Review of an antibody Fv designed against a heavy metal-binding domain-containing protein

An arginine stood out on the helical face of the target, a heavy metal-binding domain-containing protein from Betaproteobacteria. Loops from both chains of the starting antibody Fv converged on it.

Target sequence: MLLITTPALPEGLVVKKAWSLVSVTQAIQISRKTVAQSLGGLFTGTNDRDEFKEALRDLAAKAPAQANAITGIQSSSTSQQFANGTFLYLTLIGTPVFYEERKE

Starting design: VH: EVQLVESGGGLIQPGGSLRLSCSASEFLIFTYPMTWVRQAPGKGLEWVSIIEFFDFTNYADSVKGRFSISRDDSRNTLYLQMNSLRAEDTAVYYCARLKEIFEPGDYSATPEIWGQGTMVTVSS VL: QSALTQPPSASGSPGQSVTISCTGTRSDPKILDYPSWYQQHPGKAPKLIISEVSKRPSGVPARFSGSKSGNRASLTVSGLQTEDEADYYCSSFILSLDQFVFGTGTKVTVL

This is the structural model for those sequences.
């Protein structure tokens, strides 16, 4: 599945169908890490299991079976303290589409 | 039809460097995750490296720090840069396109389309 | 050690059935949630013959079937033919590591 942050597809690909946006929110416990280390791991991919990669896979799982891409992916994050630890909430949204290669 | 063709194999001395190429036909290389798998003569299949969406990469422990996977979308080509080569890196190297399996709270992938391989021999 | 273990060889006569096991490491109870199987003839690339336990890709003969029970996946080749003589590998994606693993391989001989 093609996952991109731009609303438009790369040149040579044509949207044939689009669906309503999909979203996921993941809570990431950071009580063993600093906020900087947690954010660094999300964007550098230095962890054995990247929480950002996991969230993108969960976003893809919400897309209709016919979709072969999600466009316009946006992310936001916030931290919240609770009695049992500090949590980073990562939210992803995007638009599922079905694209084909342009003929000619 | 959908095809993958590896190239760049050959004979190299230990400590040398080599870059393998994998050219894709009939699909755009960046629309699928891709992997390298190797097979030493008379041995089984060994996973080497993966490149995923947003160019996330991972490596087998045996090659981590020496090998680098990348792709060039303008040339529709996957690369494996191999540095500090050792005799145990001698193998046929295959590239493969992955089929992804997305399930709620779960994920898997499977090498689905394979190239024919390119031989790398590391010998004095 | 490989996380997926196979017998080194298996054999059968033409028309018989051969079953190949793939045993997953107990340290990963999910290792065989989506196993795949590959056939490899000498000097050729591996070919996907079973994915997701039991799904056959288009063009794979129906005599190839897959199943699983517990930490063991099985490939069965029924109605064995001489062209089925090859090496067979199971494979899985280890989600916790974002890595693939291949089984140790099984050489099938047609007698």
């Amino acid at each position: 599945m093609l996952l991109i942050t731009t609303p438009a597809l790369p040149e040579g690909l044509v949207v044939k169908k689009a669906w309503s946006l999909v979203s996921v929110t993941q809570a990431i416990q950071i009580s063993r890490k600093t906020v900087a280390q947690s954010l660094g791991g999300l964007f550098t991919g230095t962890n054995d299991r990247d929480e950002f990669k996991e969230a993108l896979r969960d976003l893809a799982a919400k897309a209709p079976a016919q979709a072969n891409a999600i466009t316009g992916i946006q992310s936001s994050s916030t931290s919240q303290q609770f009695a049992n630890g500090t949590f980073l909430y990562l939210t992803l949204i995007g638009t599922p589409v079905f694209y084909e290669e342009r003929k000619e | 039809e959908v095809q993958l063709v590896e190239s760049g194999g050959g004979l190299i001395q230990p400590g040398g460097s080599l870059r393998l190429s994998c050219s894709a036909s009939e699909f755009l290389i960046f629309t699928y995750p891709m992997t390298w798998v190797r097979q030493a003569p008379g041995k089984g299949l060994e996973w080497v490296s993966i490149i995923e969406f947003f160019d996330f990469t991972n490596y087998a422990d045996s090659v981590k720090g020496r090998f680098s996977i990348s792709r060039d979308d303008s040339r529709n080509t996957l690369y494996l840069q191999m540095n500090s080569l050792r005799a145990e890196d001698t193998a046929v190297y295959y590239c493969a396109r992955l089929k992804e399996i997305f399930e709620p709270g779960d994920y898997s992938a499977t090498p689905e389309i394979w190239g024919q391989g390119t031989m790398v021999t590391v010998s004095s | 050690q490989s996380a997926l273990t196979q017998p080194p060889s298996a054999s059968g006569s033409p028309g018989q059935s051969v079953t190949i096991s793939c045993t997953g490491t107990r340290s990963d109870p999910k290792i065989l949630d989506y196993p795949s199987w590959y056939q490899q003839h000498p000097g050729k690339a591996p070919k996907l013959i079973i994915s997701e336990v039991s799904k056959r890709p288009s063009g794979v003969p129906a005599r190839f079937s897959g199943s699983k029970s517990g930490n063991r996946a099985s490939l069965t080749v029924s109605g064995l033919q001489t062209e089925d003589e090859a090496d067979y590998y199971c494979s899985s994606f280890i989600l916790s590591l974002d890595q693939f693993v291949f089984g140790t391989g099984t050489k099938v001989t047609v007698l």

Structures and binding changes alike came from computer prediction, with nothing measured at the bench. Numbering is sequential along each chain and follows no antibody scheme. Binder residues are marked heavy or light, and all others belong to the target.

That arginine, R57, and its neighbor K53 both formed salt bridges with heavy E52 and light D98. Heavy F53, heavy F102 and heavy Y107 lay against R57, while heavy CDR1 reached toward the target's N-terminus. Each step applied swaps to the best design so far, called the parent sequence.

Step 1 combined heavy F102->Y, heavy P104->I and light S96->P, all in CDR3 loops. The phenylalanine had rested on M1, R57, A60 and A61, the proline had grazed A61, and the serine had lacked a steady partner. Predicted affinity rose, and the variant became the parent sequence. Heavy Y102 kept the same neighbors, heavy I104 settled against A61 and K62, and light P96 met R49, although heavy F54 lost T5 and heavy F56 lost F52. Added nonpolar contact may have helped, but no single swap could be credited.

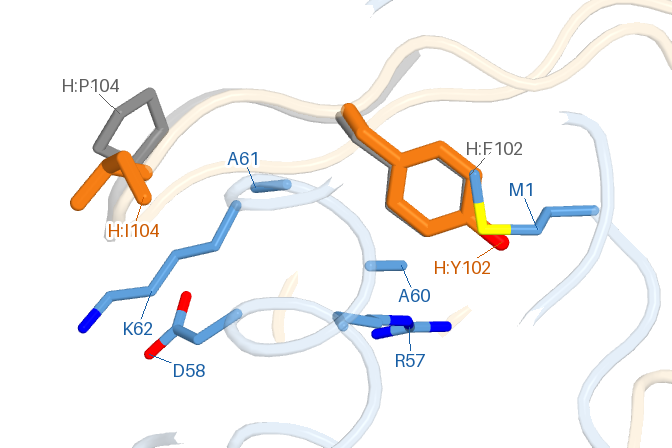
Heavy F102->Y and P104->I near M1, R57, A61 and K62, with old side chains gray, new ones orange and target residues blue. Each close-up shows one of several predicted models, with close polar atoms joined by dashes; the description keeps to bonds found in a majority of the models.

Step 2 paired heavy E103->L with heavy G105->F. The glutamate had only brushed D58 and A61, while the glycine's backbone had hydrogen-bonded to D58. The pair came out far behind in the prediction and was dropped. No reliable complex emerged. A bulky ring in place of glycine may have crowded the helix or distorted the loop, though that swap was not tried alone.

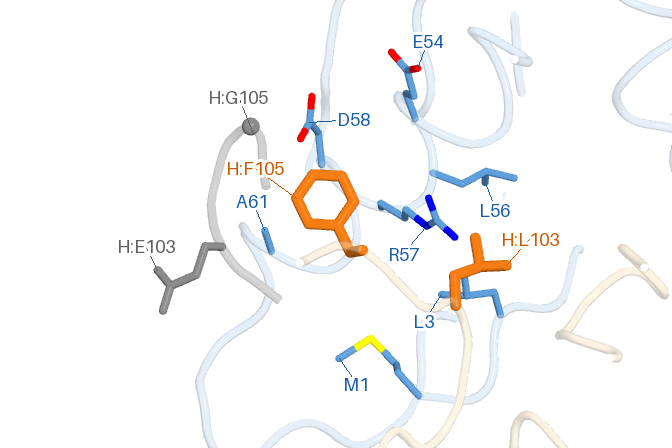
Heavy E103->L and G105->F laid onto the parent's pose, near R57, D58 and A61.

In step 3, heavy E103->R reversed the charge of the glutamate skimming D58 and A61. Predicted affinity was about the same, and the parent sequence stayed. The arginine touched those residues just as faintly, suggesting that charge mattered little at this fringe position.

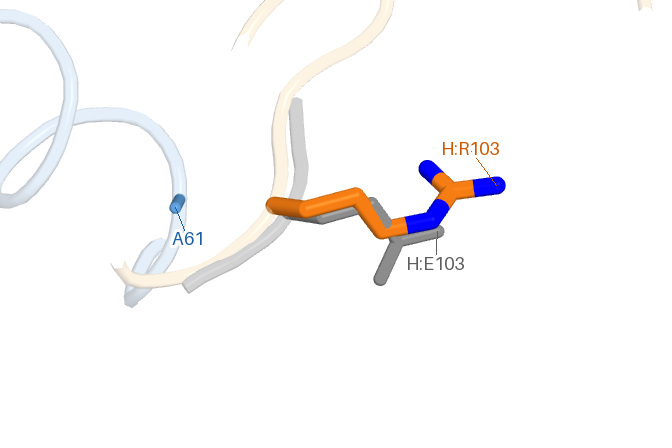
Heavy E103->R beside target A61.

Step 4 made heavy E52->A and light D98->S, replacing both acids that had bridged to K53 and R57. By the model, this variant was far less likely to bind, and it was set aside. It could not be placed on the target with confidence. The likely cause was that two positive target side chains had lost their countercharges.

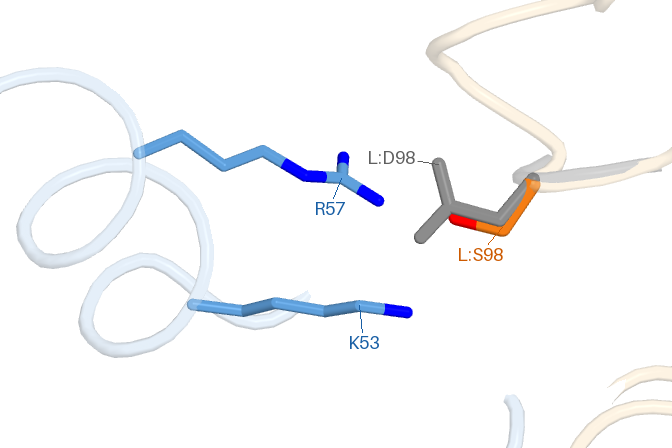
Light D98->S laid onto the parent's pose, with K53 and R57.

Step 5 brought heavy F30->M and heavy I104->F. The old CDR1 ring had touched L2 and P10, and the isoleucine had touched A61 and K62. Together the swaps were predicted to improve binding, and both entered the parent sequence. Heavy M30 kept only L2, while heavy F104 spread across V24, D58 and K62. Heavy T31 gained a backbone-to-backbone hydrogen bond with M1 and a hydrogen bond to Y99, and heavy L28 left L13. The benefit could have come from the ring's longer reach, a reseated CDR1, or both.

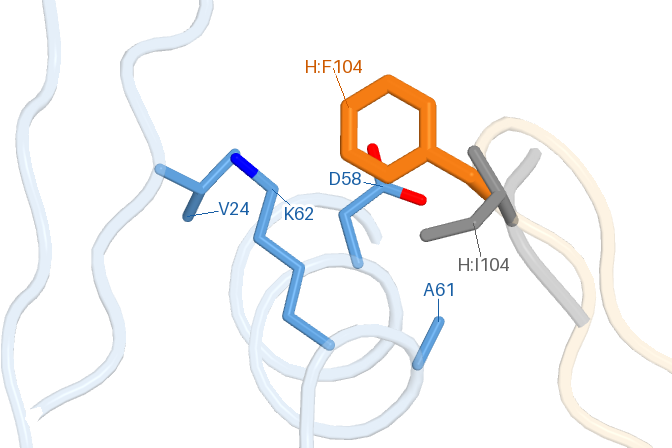
Heavy I104->F among V24, D58, A61 and K62.

Step 6 tried heavy F104->P and heavy G105->S, exchanging the ring on V24, D58 and K62 and the glycine bonded to D58. Predicted affinity fell, so neither was kept. The proline made no lasting contact, and the serine merely grazed D58. The loop had given up both packing and a hydrogen bond, and either loss might explain the decline.

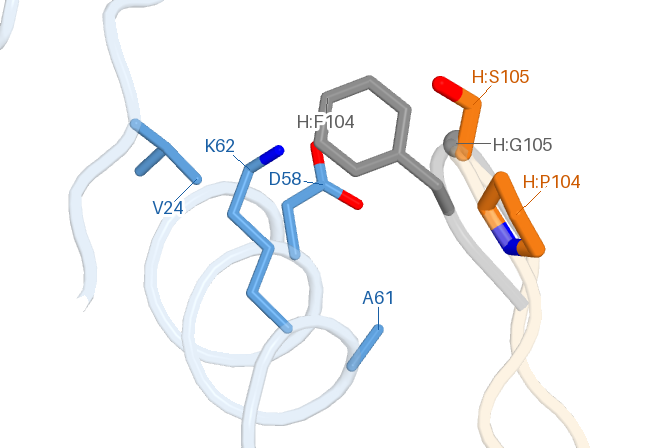
Heavy F104->P and G105->S near V24, D58, A61 and K62.

Step 7 altered CDR2 with heavy F53->L and heavy F56->K. The first ring had lain across L3, K53, L56 and R57, and the second against K53. The swaps were expected to reduce affinity sharply and were discarded. The model found no dependable binding arrangement. Leucine may have covered too little of the patch, and the new lysine may have been repelled by K53.

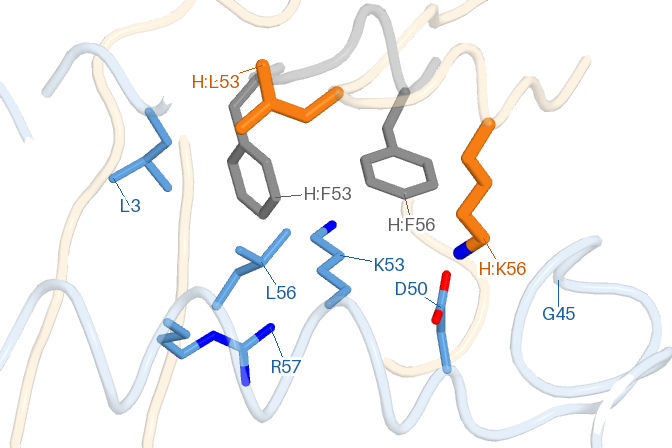
Heavy F53->L and F56->K with L3, K53, L56 and R57.

Step 8 repeated heavy E103->R in the current parent sequence, where the glutamate still barely reached D58 and A61. The prediction came out roughly level, and the swap was not adopted. Arginine again made only glancing contact, as would be expected of a side chain facing mostly solvent.

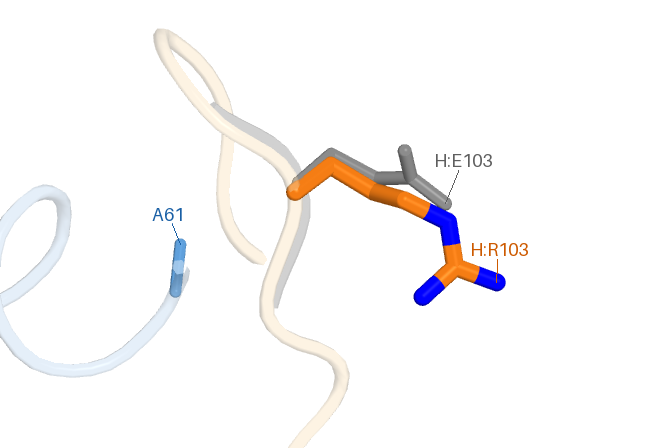
Heavy E103->R next to A61 of the target.

Step 9 joined heavy L28->F to heavy F56->L. By then the leucine sat against Y99 and E101, and the phenylalanine against K53. This variant came out behind in the prediction, leaving the parent sequence in place. Heavy F28 touched L13 and E101, while heavy L56 met F43 and T44. Heavy M30 slid from L2 to P10, heavy T31 lost its bond to M1, and heavy E52 lost its bridge to K53. The new packing apparently did not repay the lost interactions.

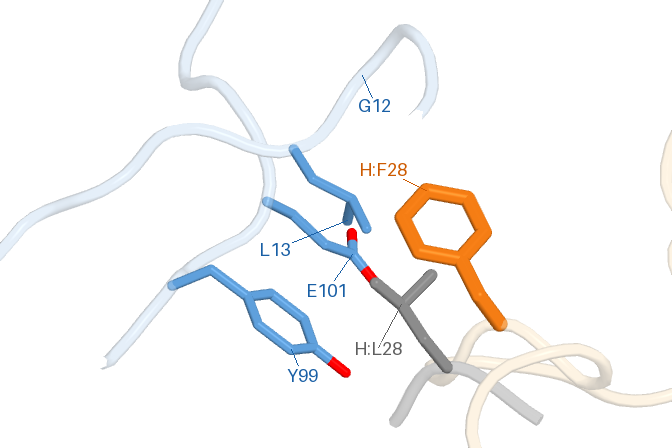
Heavy L28->F near G12, L13, Y99 and E101.

In step 10, heavy Y107->G removed a CDR3 ring that had leaned on R57. Predicted affinity fell steeply, and the tyrosine was retained. The variant's position on the target was uncertain. The ring probably helped enclose the arginine, and glycine may also have loosened the loop.

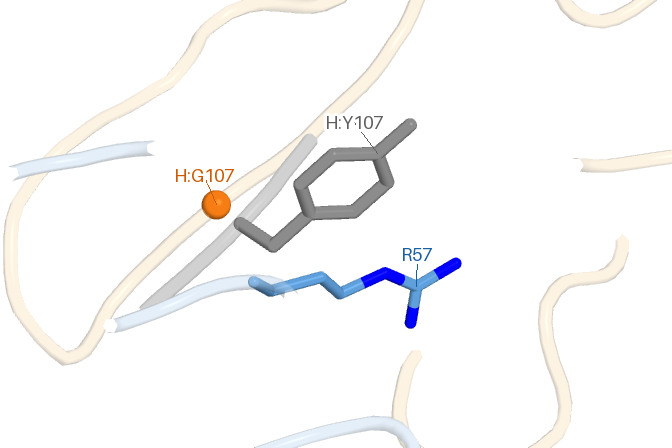
Heavy Y107->G laid onto the parent's pose beside R57.

Step 11 combined heavy T31->S, heavy F104->Y and light D98->V. The threonine had bonded to M1 and Y99, the ring had covered V24, D58 and K62, and the aspartate had paired with K53 and R57. The set was predicted to impair binding severely and went no further. No trustworthy structure resulted. Putting valine beside two positive charges was a plausible cause, though the other swaps could have contributed.

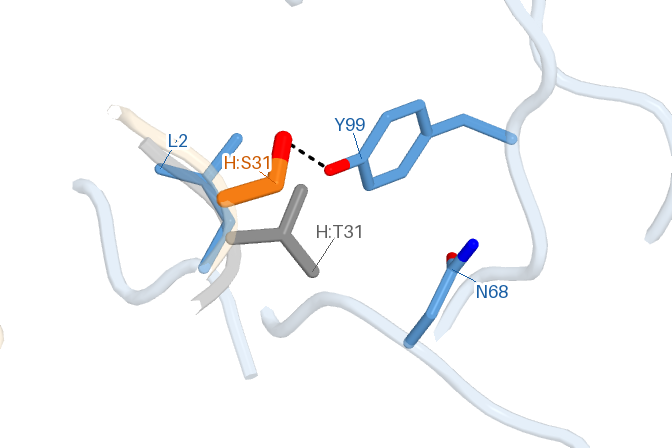
Heavy T31->S with L2, N68 and Y99.

Step 12 applied heavy F104->Y and light D98->S to the same ring on V24, D58 and K62 and the same acid facing K53 and R57. The model rated the result much less likely to bind, and the parent sequence stood. Heavy Y104 had no steady contact, and light S98 offered only a hydrogen bond to R57. Elsewhere, heavy L28 regained L13 and heavy F56 regained F52. Serine presumably could not stand in for a charge, and the tyrosine hydroxyl may have fitted poorly near V24.

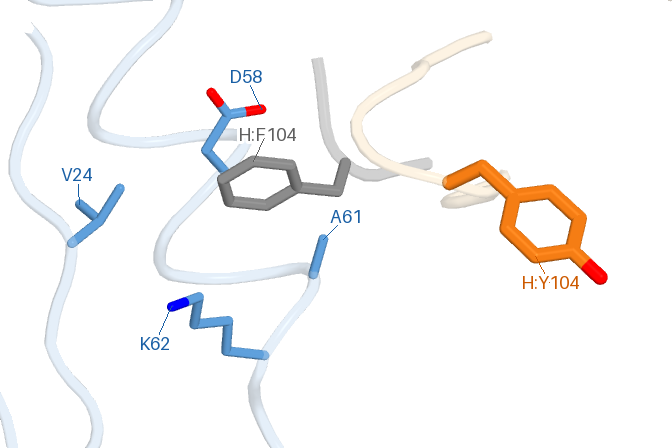
Heavy F104->Y near V24, D58, A61 and K62.

Step 13 made heavy M30->F and heavy Y102->L. The methionine had touched L2, and the tyrosine M1, R57, A60 and A61. A large fall in predicted affinity followed, and both swaps were dropped. Heavy F30 still met L2 and heavy L28 picked up L13, but heavy T31 lost both hydrogen bonds. Heavy L102 kept its neighbors except R57. Uncovering the arginine, disturbing CDR1, or both could account for the result.

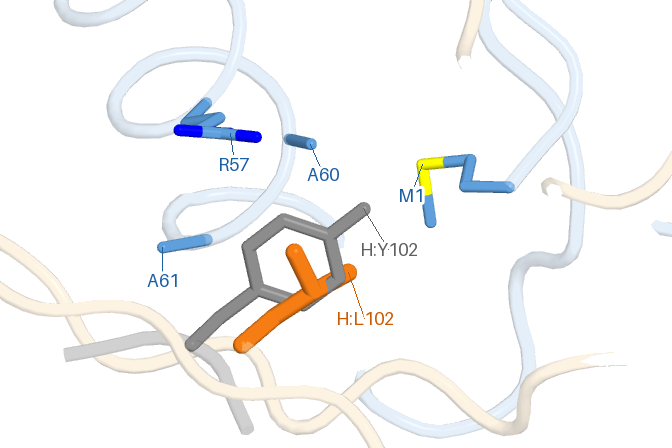
Heavy Y102->L among M1, R57, A60 and A61.

Step 14 coupled heavy F56->L with light P96->R. The ring had rested on K53, and the proline, in this parent sequence, on D48. The variant came out far behind in the prediction and was not kept. Light R96 formed a salt bridge with D48, but heavy L56 scarcely reached K53, heavy M30 traded L2 for P10, and heavy T31 lost Y99. A peripheral salt bridge seemingly could not offset those changes.

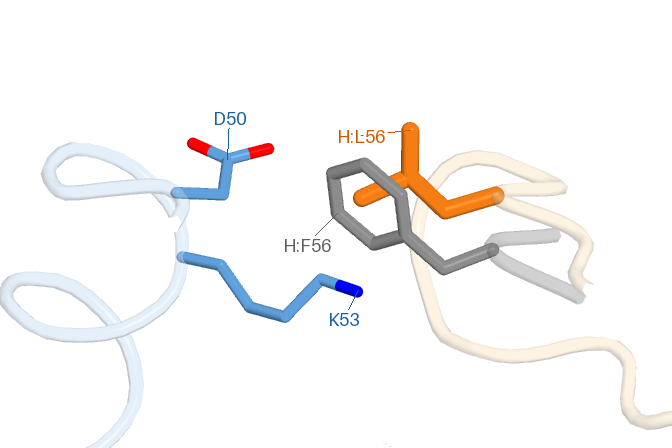
Heavy F56->L beside D50 and K53.

In step 15, heavy Y102->E put an acid where the ring had spanned M1, R57, A60 and A61. It was expected to reduce affinity greatly, so the tyrosine stayed. The model settled on no convincing complex. Despite the nearby arginine, this largely nonpolar patch probably suited a broad ring better than a charge that is costly to bury.

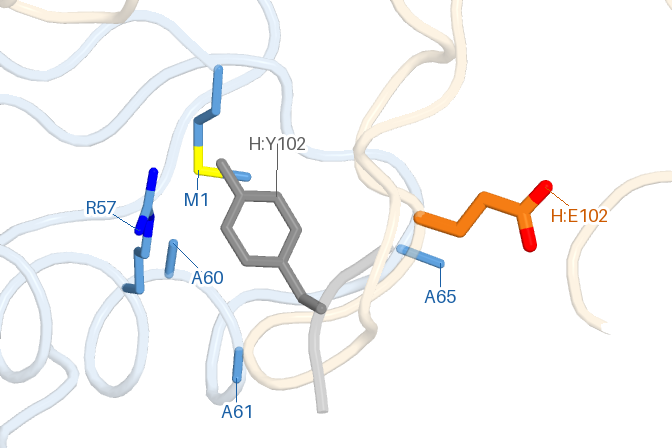
Heavy Y102->E laid onto the parent's pose, near M1, R57, A60 and A61.

Step 16 tested light F93->S, at a CDR3 ring that had only brushed R57. Binding became far less likely, by the model, and the swap was rejected. No reliable placement was found, and so slight a contact did not explain the loss. The ring may have braced the surrounding antibody loops.

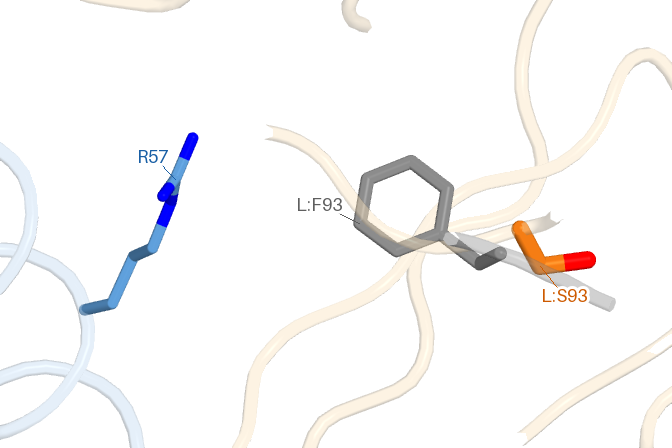
Light F93->S laid onto the parent's pose, with R57.

Step 17 brought together heavy F53->Y, heavy D106->E and heavy Y107->L. The phenylalanine had covered L3, K53, L56 and R57, the aspartate had grazed D58, and the tyrosine had flanked R57. They were predicted to impair binding greatly, and none was carried forward. The complex was too uncertain to show new contacts. Altering two rings around R57 was a likely cause, though the effects could not be separated.

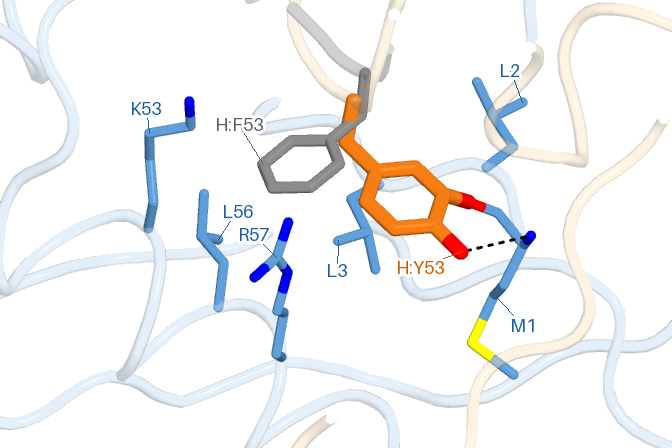
Heavy F53->Y near L3, K53, L56 and R57.

Step 18 made heavy P33->A, at a CDR1 proline with no steady hold on the target. The swap was expected to enhance affinity and joined the parent sequence. Alanine made no steady contact either, but heavy M30 now reached P10 and L13 as well as L2. Releasing proline's backbone constraint may have let the loop settle onto that nonpolar patch.

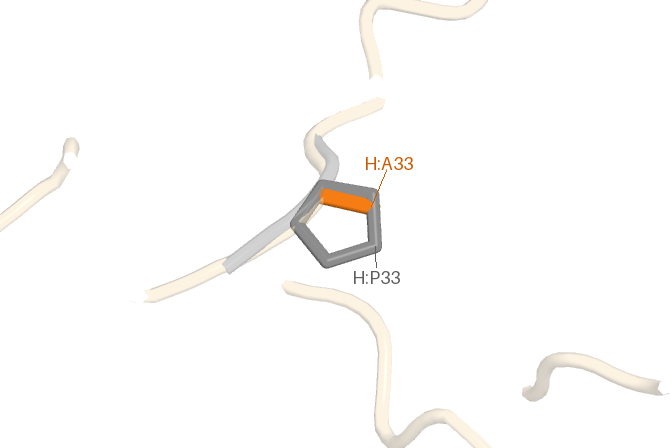
Heavy P33->A, with no target residue close enough to be drawn.

That variant was the best overall, far ahead of the start in the prediction and with a confidently modelled interface. It carried heavy F30->M, heavy P33->A, heavy F102->Y, heavy P104->F (by way of isoleucine) and light S96->P.

Final design: VH: EVQLVESGGGLIQPGGSLRLSCSASEFLIMTYAMTWVRQAPGKGLEWVSIIEFFDFTNYADSVKGRFSISRDDSRNTLYLQMNSLRAEDTAVYYCARLKEIYEFGDYSATPEIWGQGTMVTVSS VL: QSALTQPPSASGSPGQSVTISCTGTRSDPKILDYPSWYQQHPGKAPKLIISEVSKRPSGVPARFSGSKSGNRASLTVSGLQTEDEADYYCSSFILPLDQFVFGTGTKVTVL

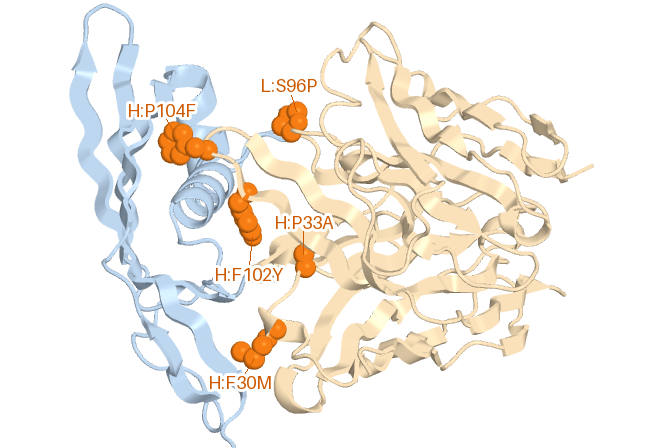
The whole final complex, with the target pale blue, the binder pale orange and side chains that differ from the start as orange spheres.

The predictions favored a binder that met K53 and R57 with both acids and aromatic rings. Heavy E52 and light D98 supplied the charges, heavy F53, Y102 and Y107 surrounded R57, and heavy F56 lay along K53. The evidence was cleanest for heavy Y102 and Y107, and for the supporting ring of light F93, since each was swapped alone. The others were changed only in combination.

Around that center, the predictions favored phenylalanine at heavy 104 over V24, D58 and K62, and glycine at heavy 105 for its backbone bond to D58. Heavy F54, never varied, covered L3, F52 and L56. Near the target's N-terminus, the preferred arrangement had a flexible nonpolar side chain at heavy 30, hydrogen bonds from heavy T31, and alanine in place of proline at heavy 33. Heavy 103 tolerated either charge. By the model, the things to avoid were neutralizing the acids facing K53 and R57, adding a side chain at heavy 105, and trading the central rings for small, aliphatic or charged residues.